Mutating a nanobody against a Gemmatimonadota ribosomal protein domain

The target was a ribosomal protein eL8/eL30/eS12/Gadd45 domain-containing protein from Gemmatimonadota.

Target sequence, possibly one domain of the protein: MKKVLSLIGLGYRAGNVSIGVERVRDDLRAGRTYCVVVAEDASTRAHDKAVRLAIARGIPVIRGPSAQVLGAELGKPPVMVVGMRDRGLTDGILSLELEAVRR

Starting nanobody, numbered sequentially along the chain: QVQLQESGGGLVQAGGSLRLSCTTSGLTSSNRVDSWFRQAPGEEREFVGAIDVRGGSTDYADSVKGRFTISRDNAKNTFYLQMNSLKTEDTAVYYCAANVFLSPRNSRLYKYWGQGTQVTVSS

Backbone model:
């Protein structure tokens, strides 16, 4: 998870991360989102609004850390969901998650 | 290496029951979604159901809800599909699959698949 958080931080500094339910929904509808990371303690509202939309559009959804940890990586209060708008960083994140399931 | 192997397929009368097994190796026991898909001849691969290994929550296709149940035995590295009240429409090759993503219905996101086991439901 630490490596995934680092890639999210890199994306954020490059302007390629959507933060929060409304921003993620907007970018999903515009076709700019390559994956969604949802906090492990995200609310039902975050799931109903952002995660369900990502799933409906065939966008990978990844279980992240707590909202507090996710927000801390971004220098922000707790964050329920982020969207990755960069394909290269997304490919890195997905590869890390796929390797984590092996063993 | 990651391996998934289905077993338990066969011929069964309509109204009958069958339990499929998927034995796994090379996969972690935590943060993963285990699922079943099926494919009839000439049709697209169809989602059947999934279980999130964390917390045990399940998702089922509408066509199998109330008849099929997914369960796990972590000690045996095995998950199951219990199929009850089988119909001729359930005839297909059944595949098990594993992934880490919370998109259980999207077959394109699954990297690891079994070889398939035939289930035939006769009237």
């Amino acid at each position: 998870m630490k490596k995934v958080l680092s890639l999210i931080g890199l994306g954020y500094r490059a302007g390629n991360v959507s933060i929060g339910v409304e921003r993620v929904r907007d970018d999903l509808r515009a076709g700019r989102t390559y994956c969604v990371v949802v906090a492990e303690d995200a609310s039902t509202r975050a799931h109903d609004k952002a995660v369900r939309l990502a799933i409906a559009r065939g966008i990978p959804v990844i279980r992240g850390p707590s909202a507090q940890v996710l927000g801390a990586e971004l220098g922000k209060p707790p964050v329920m969901v982020v969207g990755m708008r960069d394909r290269g960083l997304t490919d890195g994140i997905l590869s890390l998650e796929l390797e984590a399931v092996r063993r | 290496q990651v391996q998934l192997q289905e077993s338990g397929g066969g011929l069964v009368q309509a109204g009958g029951s069958l339990r499929l097994s998927c034995t796994t190796s090379g996969l972690t026991s935590s943060n993963r979604v285990d699922s079943w898909f099926r494919q009839a001849p000439g049709e697209e691969r169809e989602f059947v159901g999934a279980i999130d290994v964390r917390g045990g929550s399940t998702d089922y296709a509408d066509s199998v809800k109330g008849r099929f149940t997914i369960s796990r035995d972590n000690a045996k590295n095995t998950f199951y599909l219990q199929m009850n009240s089988l119909k001729t429409e359930d005839t297909a090759v059944y595949y098990c699959a594993a992934n880490v993503f919370l998109s259980p219905r999207n077959s394109r996101l699954y990297k690891y698949w079994g070889q398939g086991t035939q289930v035939t439901v006769s009237s």

All structures and binding effects here are computed estimates that experiments would have to confirm.

The first variant combined N31D in the nanobody's CDR1 with D52Y in CDR2. Both original residues held target Arg63, Asn31 by a hydrogen bond and Asp52 by a salt bridge. The variant showed much poorer predicted binding, and no reliable complex emerged. Tyrosine cannot form that salt bridge, and a new carboxylate at position 31 apparently did not compensate.

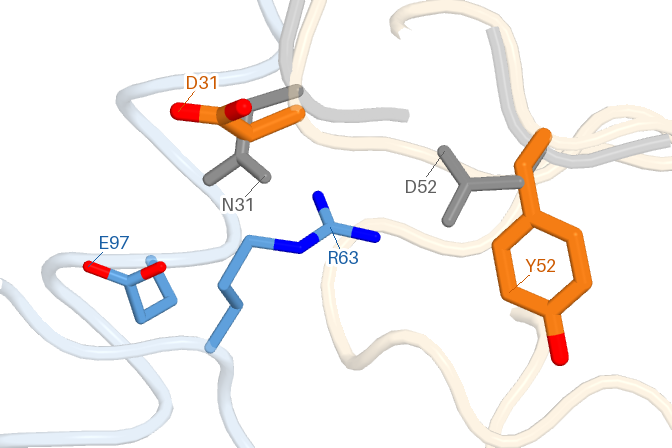
N31D and D52Y laid onto the earlier pose, with old side chains in gray, new ones in orange, and target Arg63 and Glu97 in blue. The close-ups each come from a single predicted structure, whose polar contacts are dashed; a bond that most other predictions lack is treated as absent in the text.

F101L and L109A both lay in CDR3, where Phe101 rested against target Ile62, Leu94, Glu97 and Leu98, and Leu109 against target Pro60. Once they were introduced, the modelled interaction weakened, leaving the binder's placement uncertain. Both side chains became smaller, so a largely nonpolar surface was probably less well covered.

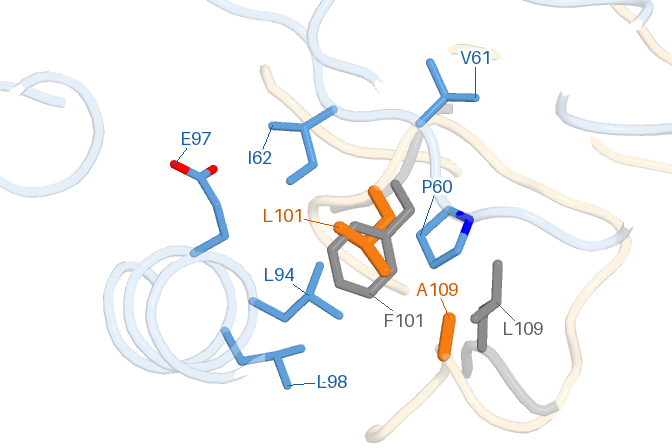
F101L and L109A, with target Pro60, Ile62, Leu94 and Leu98.

T28M was paired with D52T. In CDR1, Thr28 touched target Val101 and shared a backbone hydrogen bond with it, while Asp52 paired with target Arg63. Predicted binding was greatly diminished, with no trustworthy pose. Methionine keeps the backbone groups needed for that bond, so the lost charge at position 52 seemed the likelier cause.

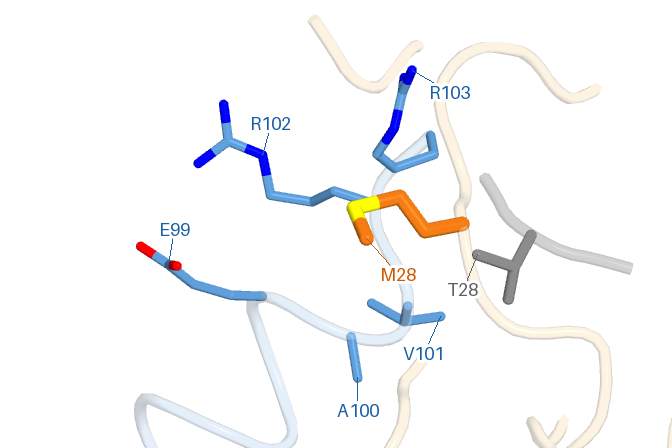
T28M laid onto the earlier pose, near target Val101, Arg102 and Arg103.

L102F and L109V altered the CDR3 leucines. Leu102 hydrogen-bonded backbone to backbone with Val61 in a target strand and lay against that residue and Arg63, while Leu109 covered target Pro60. Against the running best, still the starting design, predicted binding was far weaker and the pose unresolved. A rigid ring may have fitted poorly beside the strand, and valine has less reach than leucine.

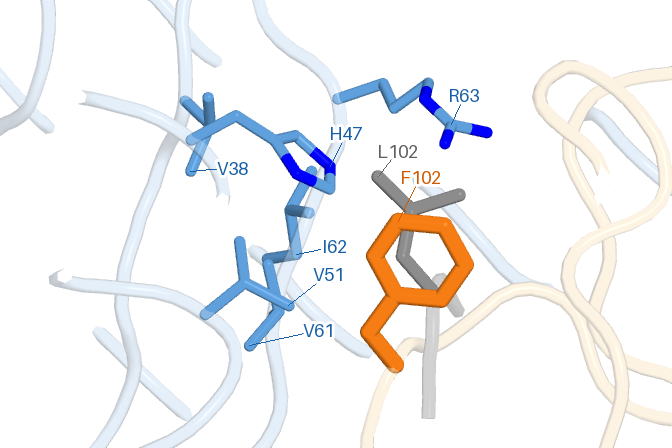
L102F, with target Val38, Val61 and Arg63.

L102W changed the same strand-facing leucine, and K111R replaced a CDR3 lysine lying against target Leu98. This variant showed poorer computed binding and no dependable pose. Arginine keeps the charge and long aliphatic stem of lysine, which made the bulky tryptophan the stronger suspect.

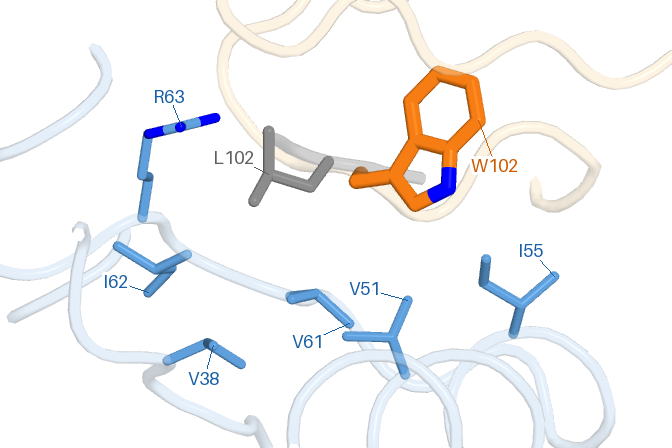
L102W, with target Val38, Ile55, Val61 and Arg63.

D52N neutralized the partner of target Arg63, and Y112R replaced a CDR3 tyrosine resting on Val101 and Arg102 in a target helix. With these in place, the predicted interaction weakened sharply and the binder could not be reliably positioned. Asparagine has the shape of aspartate without its charge, and the new arginine may have been repelled by target Arg102.

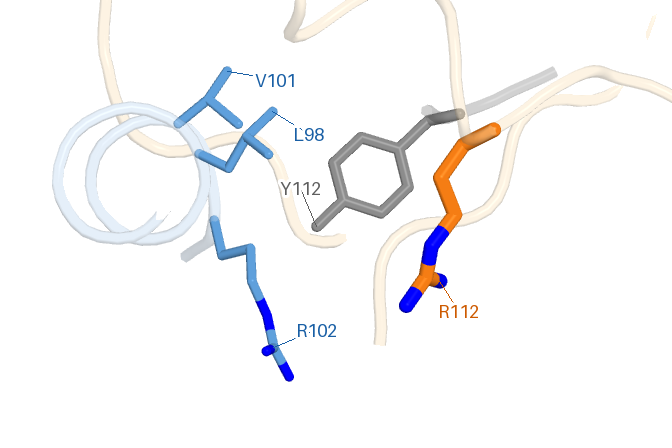
Y112R laid onto the earlier pose, beside target Leu98, Val101 and Arg102.

R32Q in CDR1 came with S103H in CDR3. Arg32 leaned on target Val101, and Ser103 hydrogen-bonded to the backbone of target Ile59 and Val61. Modelled binding dropped steeply, and no convincing complex formed. Histidine may have presented its polar atoms at the wrong distance for that backbone, while the shorter glutamine may have lost touch with the valine.

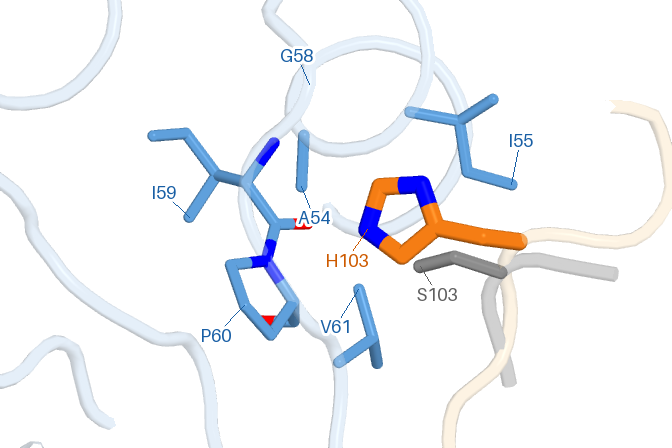
S103H, with target Ile55, Ile59, Pro60 and Val61.

G26P changed a CDR1 glycine that shared a backbone hydrogen bond with target Arg103, and F101E changed the ring seated among target Ile62, Leu94, Glu97 and Leu98. The pair was predicted to be far weaker than the running best, with no settled pose. Proline restricts the backbone and lacks an amide hydrogen, and glutamate would bring a negative charge into a greasy site beside target Glu97.

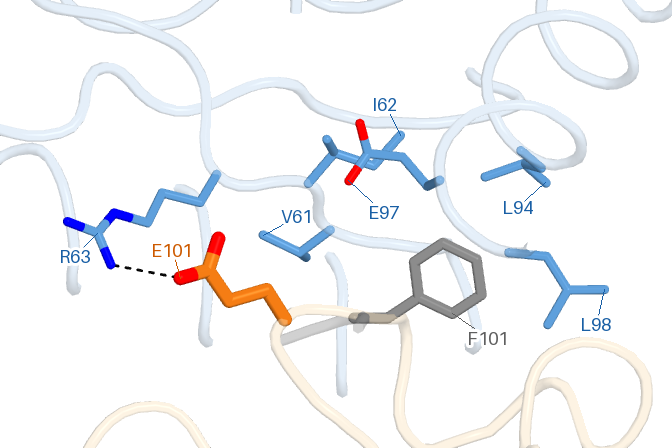
F101E, with target Ile62, Leu94, Glu97 and Leu98.

G55T in CDR2 and S107V in CDR3 replaced residues that made no lasting contact with the target. The variant showed better predicted binding and became the running best, so both mutations were carried forward. Neither new residue engaged the target either. Binder Ser29 now touched target Val101 while Thr28 no longer lay against it, and binder Asn106 lost its hydrogen bond to the backbone of target Gly58. These contacts did not explain the gain, though the β-branched side chains may have steadied their loops.

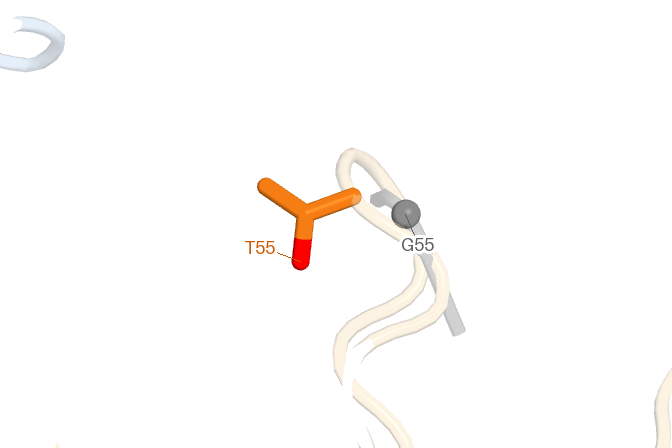
G55T, with no target residue close enough to be drawn.

N31T and S103D were made on this new background. Here Asn31 lay against target Arg63 and hydrogen-bonded to both its side chain and backbone, whereas Ser103 only grazed target Ile55 and Ile59 through Val61. Once they were introduced, the computed interaction weakened greatly and the pose became unreliable. Threonine may have been too short to keep those bonds, and aspartate cannot donate a hydrogen bond to backbone carbonyls.

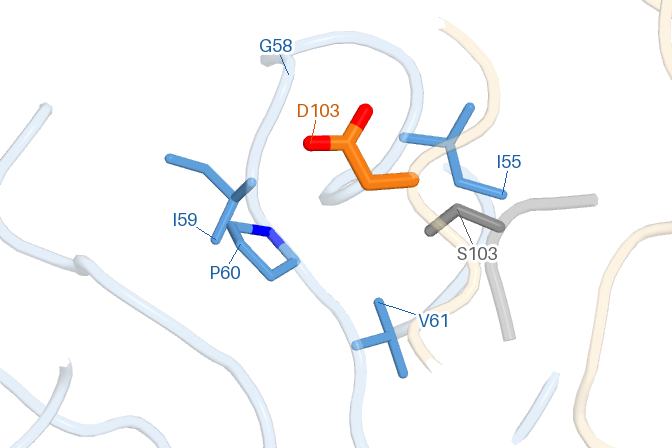
S103D, with target Ile59, Pro60 and Val61.

L102W returned alongside K111I, at the positions touching the target strand and target Leu98, respectively. Predicted binding was severely diminished, without a credible pose. Tryptophan may again have crowded the strand, and the larger loss this time hinted that branched isoleucine was a poorer substitute for lysine than arginine, although the background had also changed.

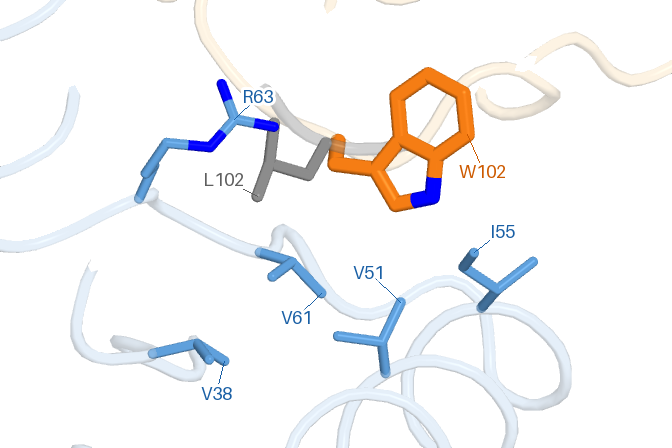
L102W, with target Val38, Val51, Val61 and Arg63.

F101Y and S103F came next. Phe101 now sat on target Ile62, Leu94 and Leu98, and Ser103 skimmed the target near Pro60. Compared with the running best, predicted binding was weaker, and the pose shifted. Tyr101 lay on target Pro60 instead, while Phe103 reached target His47, Val51, Ile55 and Val61. Binder Asn31, Leu102 and Tyr112 picked up target Glu97, Ile62 and Leu98, respectively, but Leu27 and Thr28 lost their hold on target Val101 and Arg103. The new contacts apparently did not repay the displacement of CDR1 and of the ring at position 101.

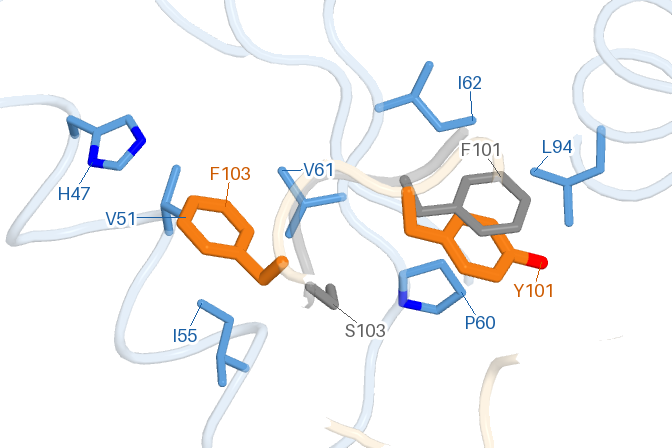
F101Y and S103F, with target His47, Val51, Ile55, Pro60 and Val61.

G26T changed a glycine that now only brushed target Val101 through Arg103, and D52N again altered the partner of target Arg63. This variant showed much poorer modelled binding and no clear placement. Since the glycine made so little contact, the missing salt bridge was the simpler explanation, though a backbone effect remained possible.

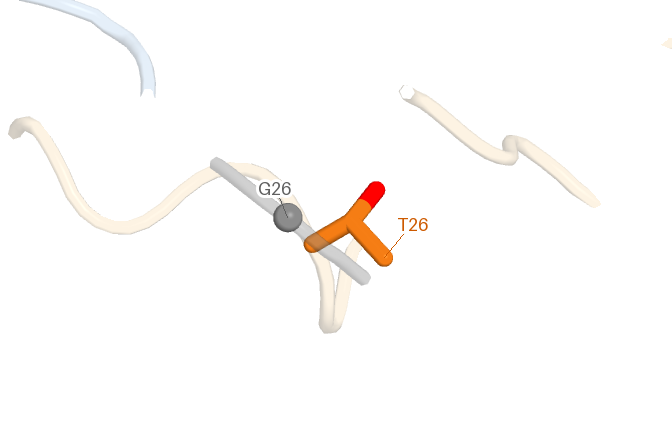
G26T laid onto the earlier pose, with no target residue near enough to be drawn.

S29W replaced the CDR1 serine against target Val101, and F101Y added a hydroxyl to the ring on target Ile62, Leu94 and Leu98. With both present, the predicted interaction weakened drastically, leaving no dependable complex. Tryptophan may have been too large for the serine's place, and the hydroxyl probably suited the nonpolar patch poorly, as the earlier tyrosine's displacement had suggested.

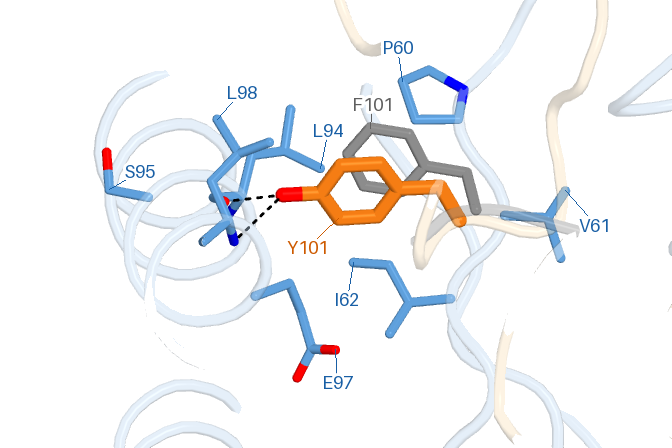
F101Y, with target Ile62, Leu94, Glu97 and Leu98.

S30T in CDR1 and D52S both faced target Arg63, which Ser30 touched lightly and Asp52 held by its charge. Computed binding was heavily diminished and the pose uncertain. Adding a methyl group at position 30 was a modest change, so suspicion again fell on the lost carboxylate.

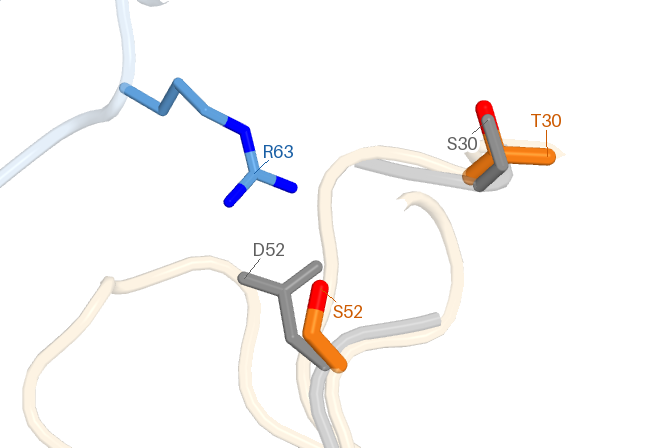
D52S and S30T laid onto the earlier pose, beside target Arg63.

S29N and F101L revisited the serine on target Val101 and the ring on target Ile62, Leu94 and Leu98. Against the running best, they were predicted to bind more weakly. Asn29 still touched target Val101, but Leu101 retained only target Leu94. Binder Thr28 also lost its backbone bond to target Val101, and binder Arg32 its contact there. Leucine seemed too small to span the patch, and CDR1 appeared to have loosened.

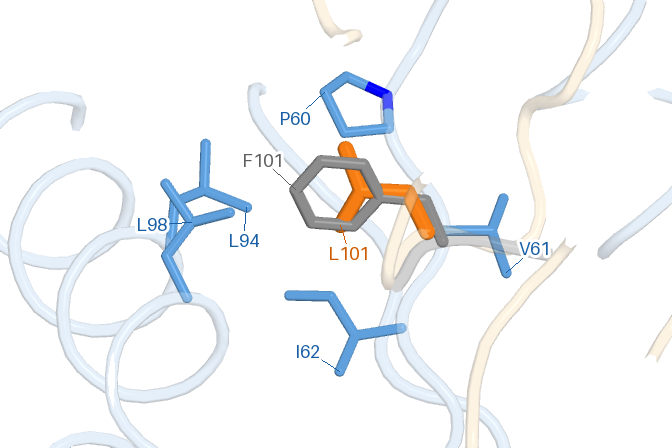
F101L, with target Ile62, Leu94 and Leu98.

G26Q replaced the glycine skirting target Val101 through Arg103, and N31R the asparagine hydrogen-bonded to target Arg63. The variant showed poorer predicted binding. Gln26 remained marginal, while Arg31 still lay against target Arg63 and bonded to its backbone but lost the bond to its side chain. That loss, together with repulsion between the arginines, was a plausible cause.

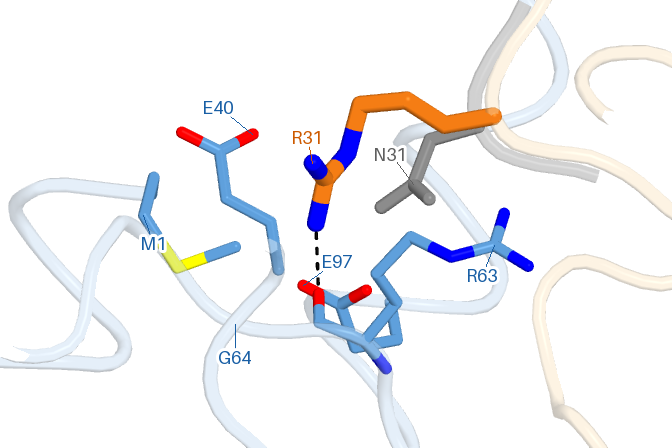
N31R, with target Glu40, Arg63 and Glu97.

L102Y and S103F changed the leucine on target Val61 and Arg63 and the neighbouring serine that grazed target Ile59 through Val61. Once they were introduced, the modelled interaction weakened greatly and no reliable pose remained. Phe103 had been accommodated earlier in a shifted complex, so an adjacent ring at position 102 may have been too much bulk.

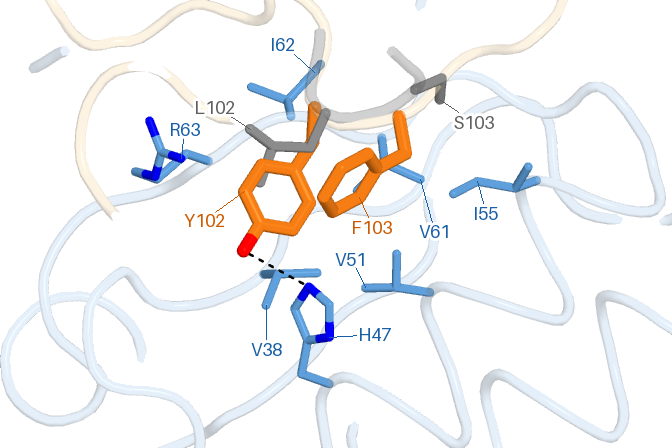
L102Y and S103F, with target Val38, Ile55, Val61 and Arg63.

R54I in CDR2 was combined with S103N. Binder Arg54 formed a salt bridge with target Glu40 but also pressed against the like-charged target Arg63, and Ser103 made only glancing contact near target Pro60. Predicted binding was greatly enhanced, and the variant became the running best. Ile54 gave up the salt bridge but stayed against target Arg63, presumably without the repulsion. Asn103 hydrogen-bonded to the backbone of target Ile59 and Val61, as serine had in the starting design, and rested on target Pro60, which binder Phe101 now touched too. Either mutation, or both, could have produced the gain.

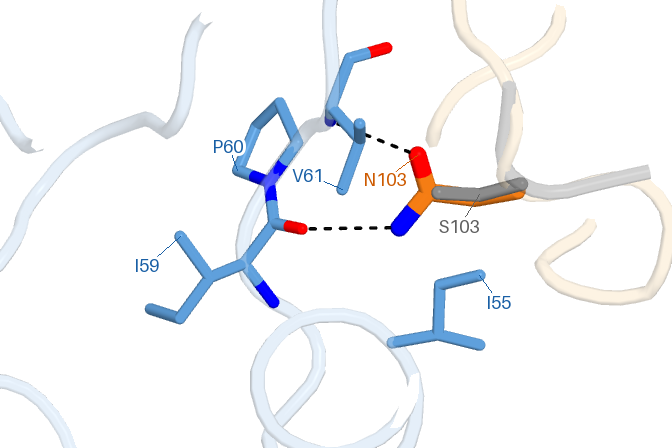
S103N, with target Ile55, Ile59, Pro60 and Val61.

This was the best design overall, carrying R54I, G55T, S103N and S107V. It had a confidently modelled interface and was predicted to bind far better than the starting nanobody.

Final sequence: QVQLQESGGGLVQAGGSLRLSCTTSGLTSSNRVDSWFRQAPGEEREFVGAIDVITGSTDYADSVKGRFTISRDNAKNTFYLQMNSLKTEDTAVYYCAANVFLNPRNVRLYKYWGQGTQVTVSS

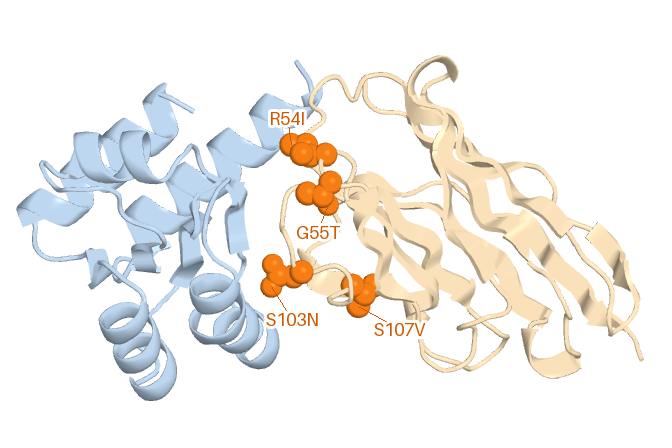
The final complex, with the target in pale blue, the binder in pale orange and the mutated side chains as orange spheres.

Because mutations always came in pairs, the preferences at single positions were inferences. Around target Arg63, the predictions favored a binder with aspartate at 52, a hydrogen-bonding asparagine at 31 and a nonpolar residue at 54. Every variant lacking Asp52 fared far worse, and positive charge at 31 or 54 seemed best avoided.

Along target Ile59 through Val61, they favored leucine over aromatic rings at binder position 102, a compact neutral hydrogen-bond donor such as asparagine at 103, and leucine at 109 over target Pro60. The nonpolar patch around target Ile62 and Leu94 was best served by phenylalanine at binder position 101, rather than anything smaller, hydroxylated or charged. On the target helix, the predictions favored keeping binder Val100, Lys111 and Tyr112 against Leu98, Val101 and Arg102, with Thr28 and a small Ser29 in CDR1 bonding to the backbone of target Val101.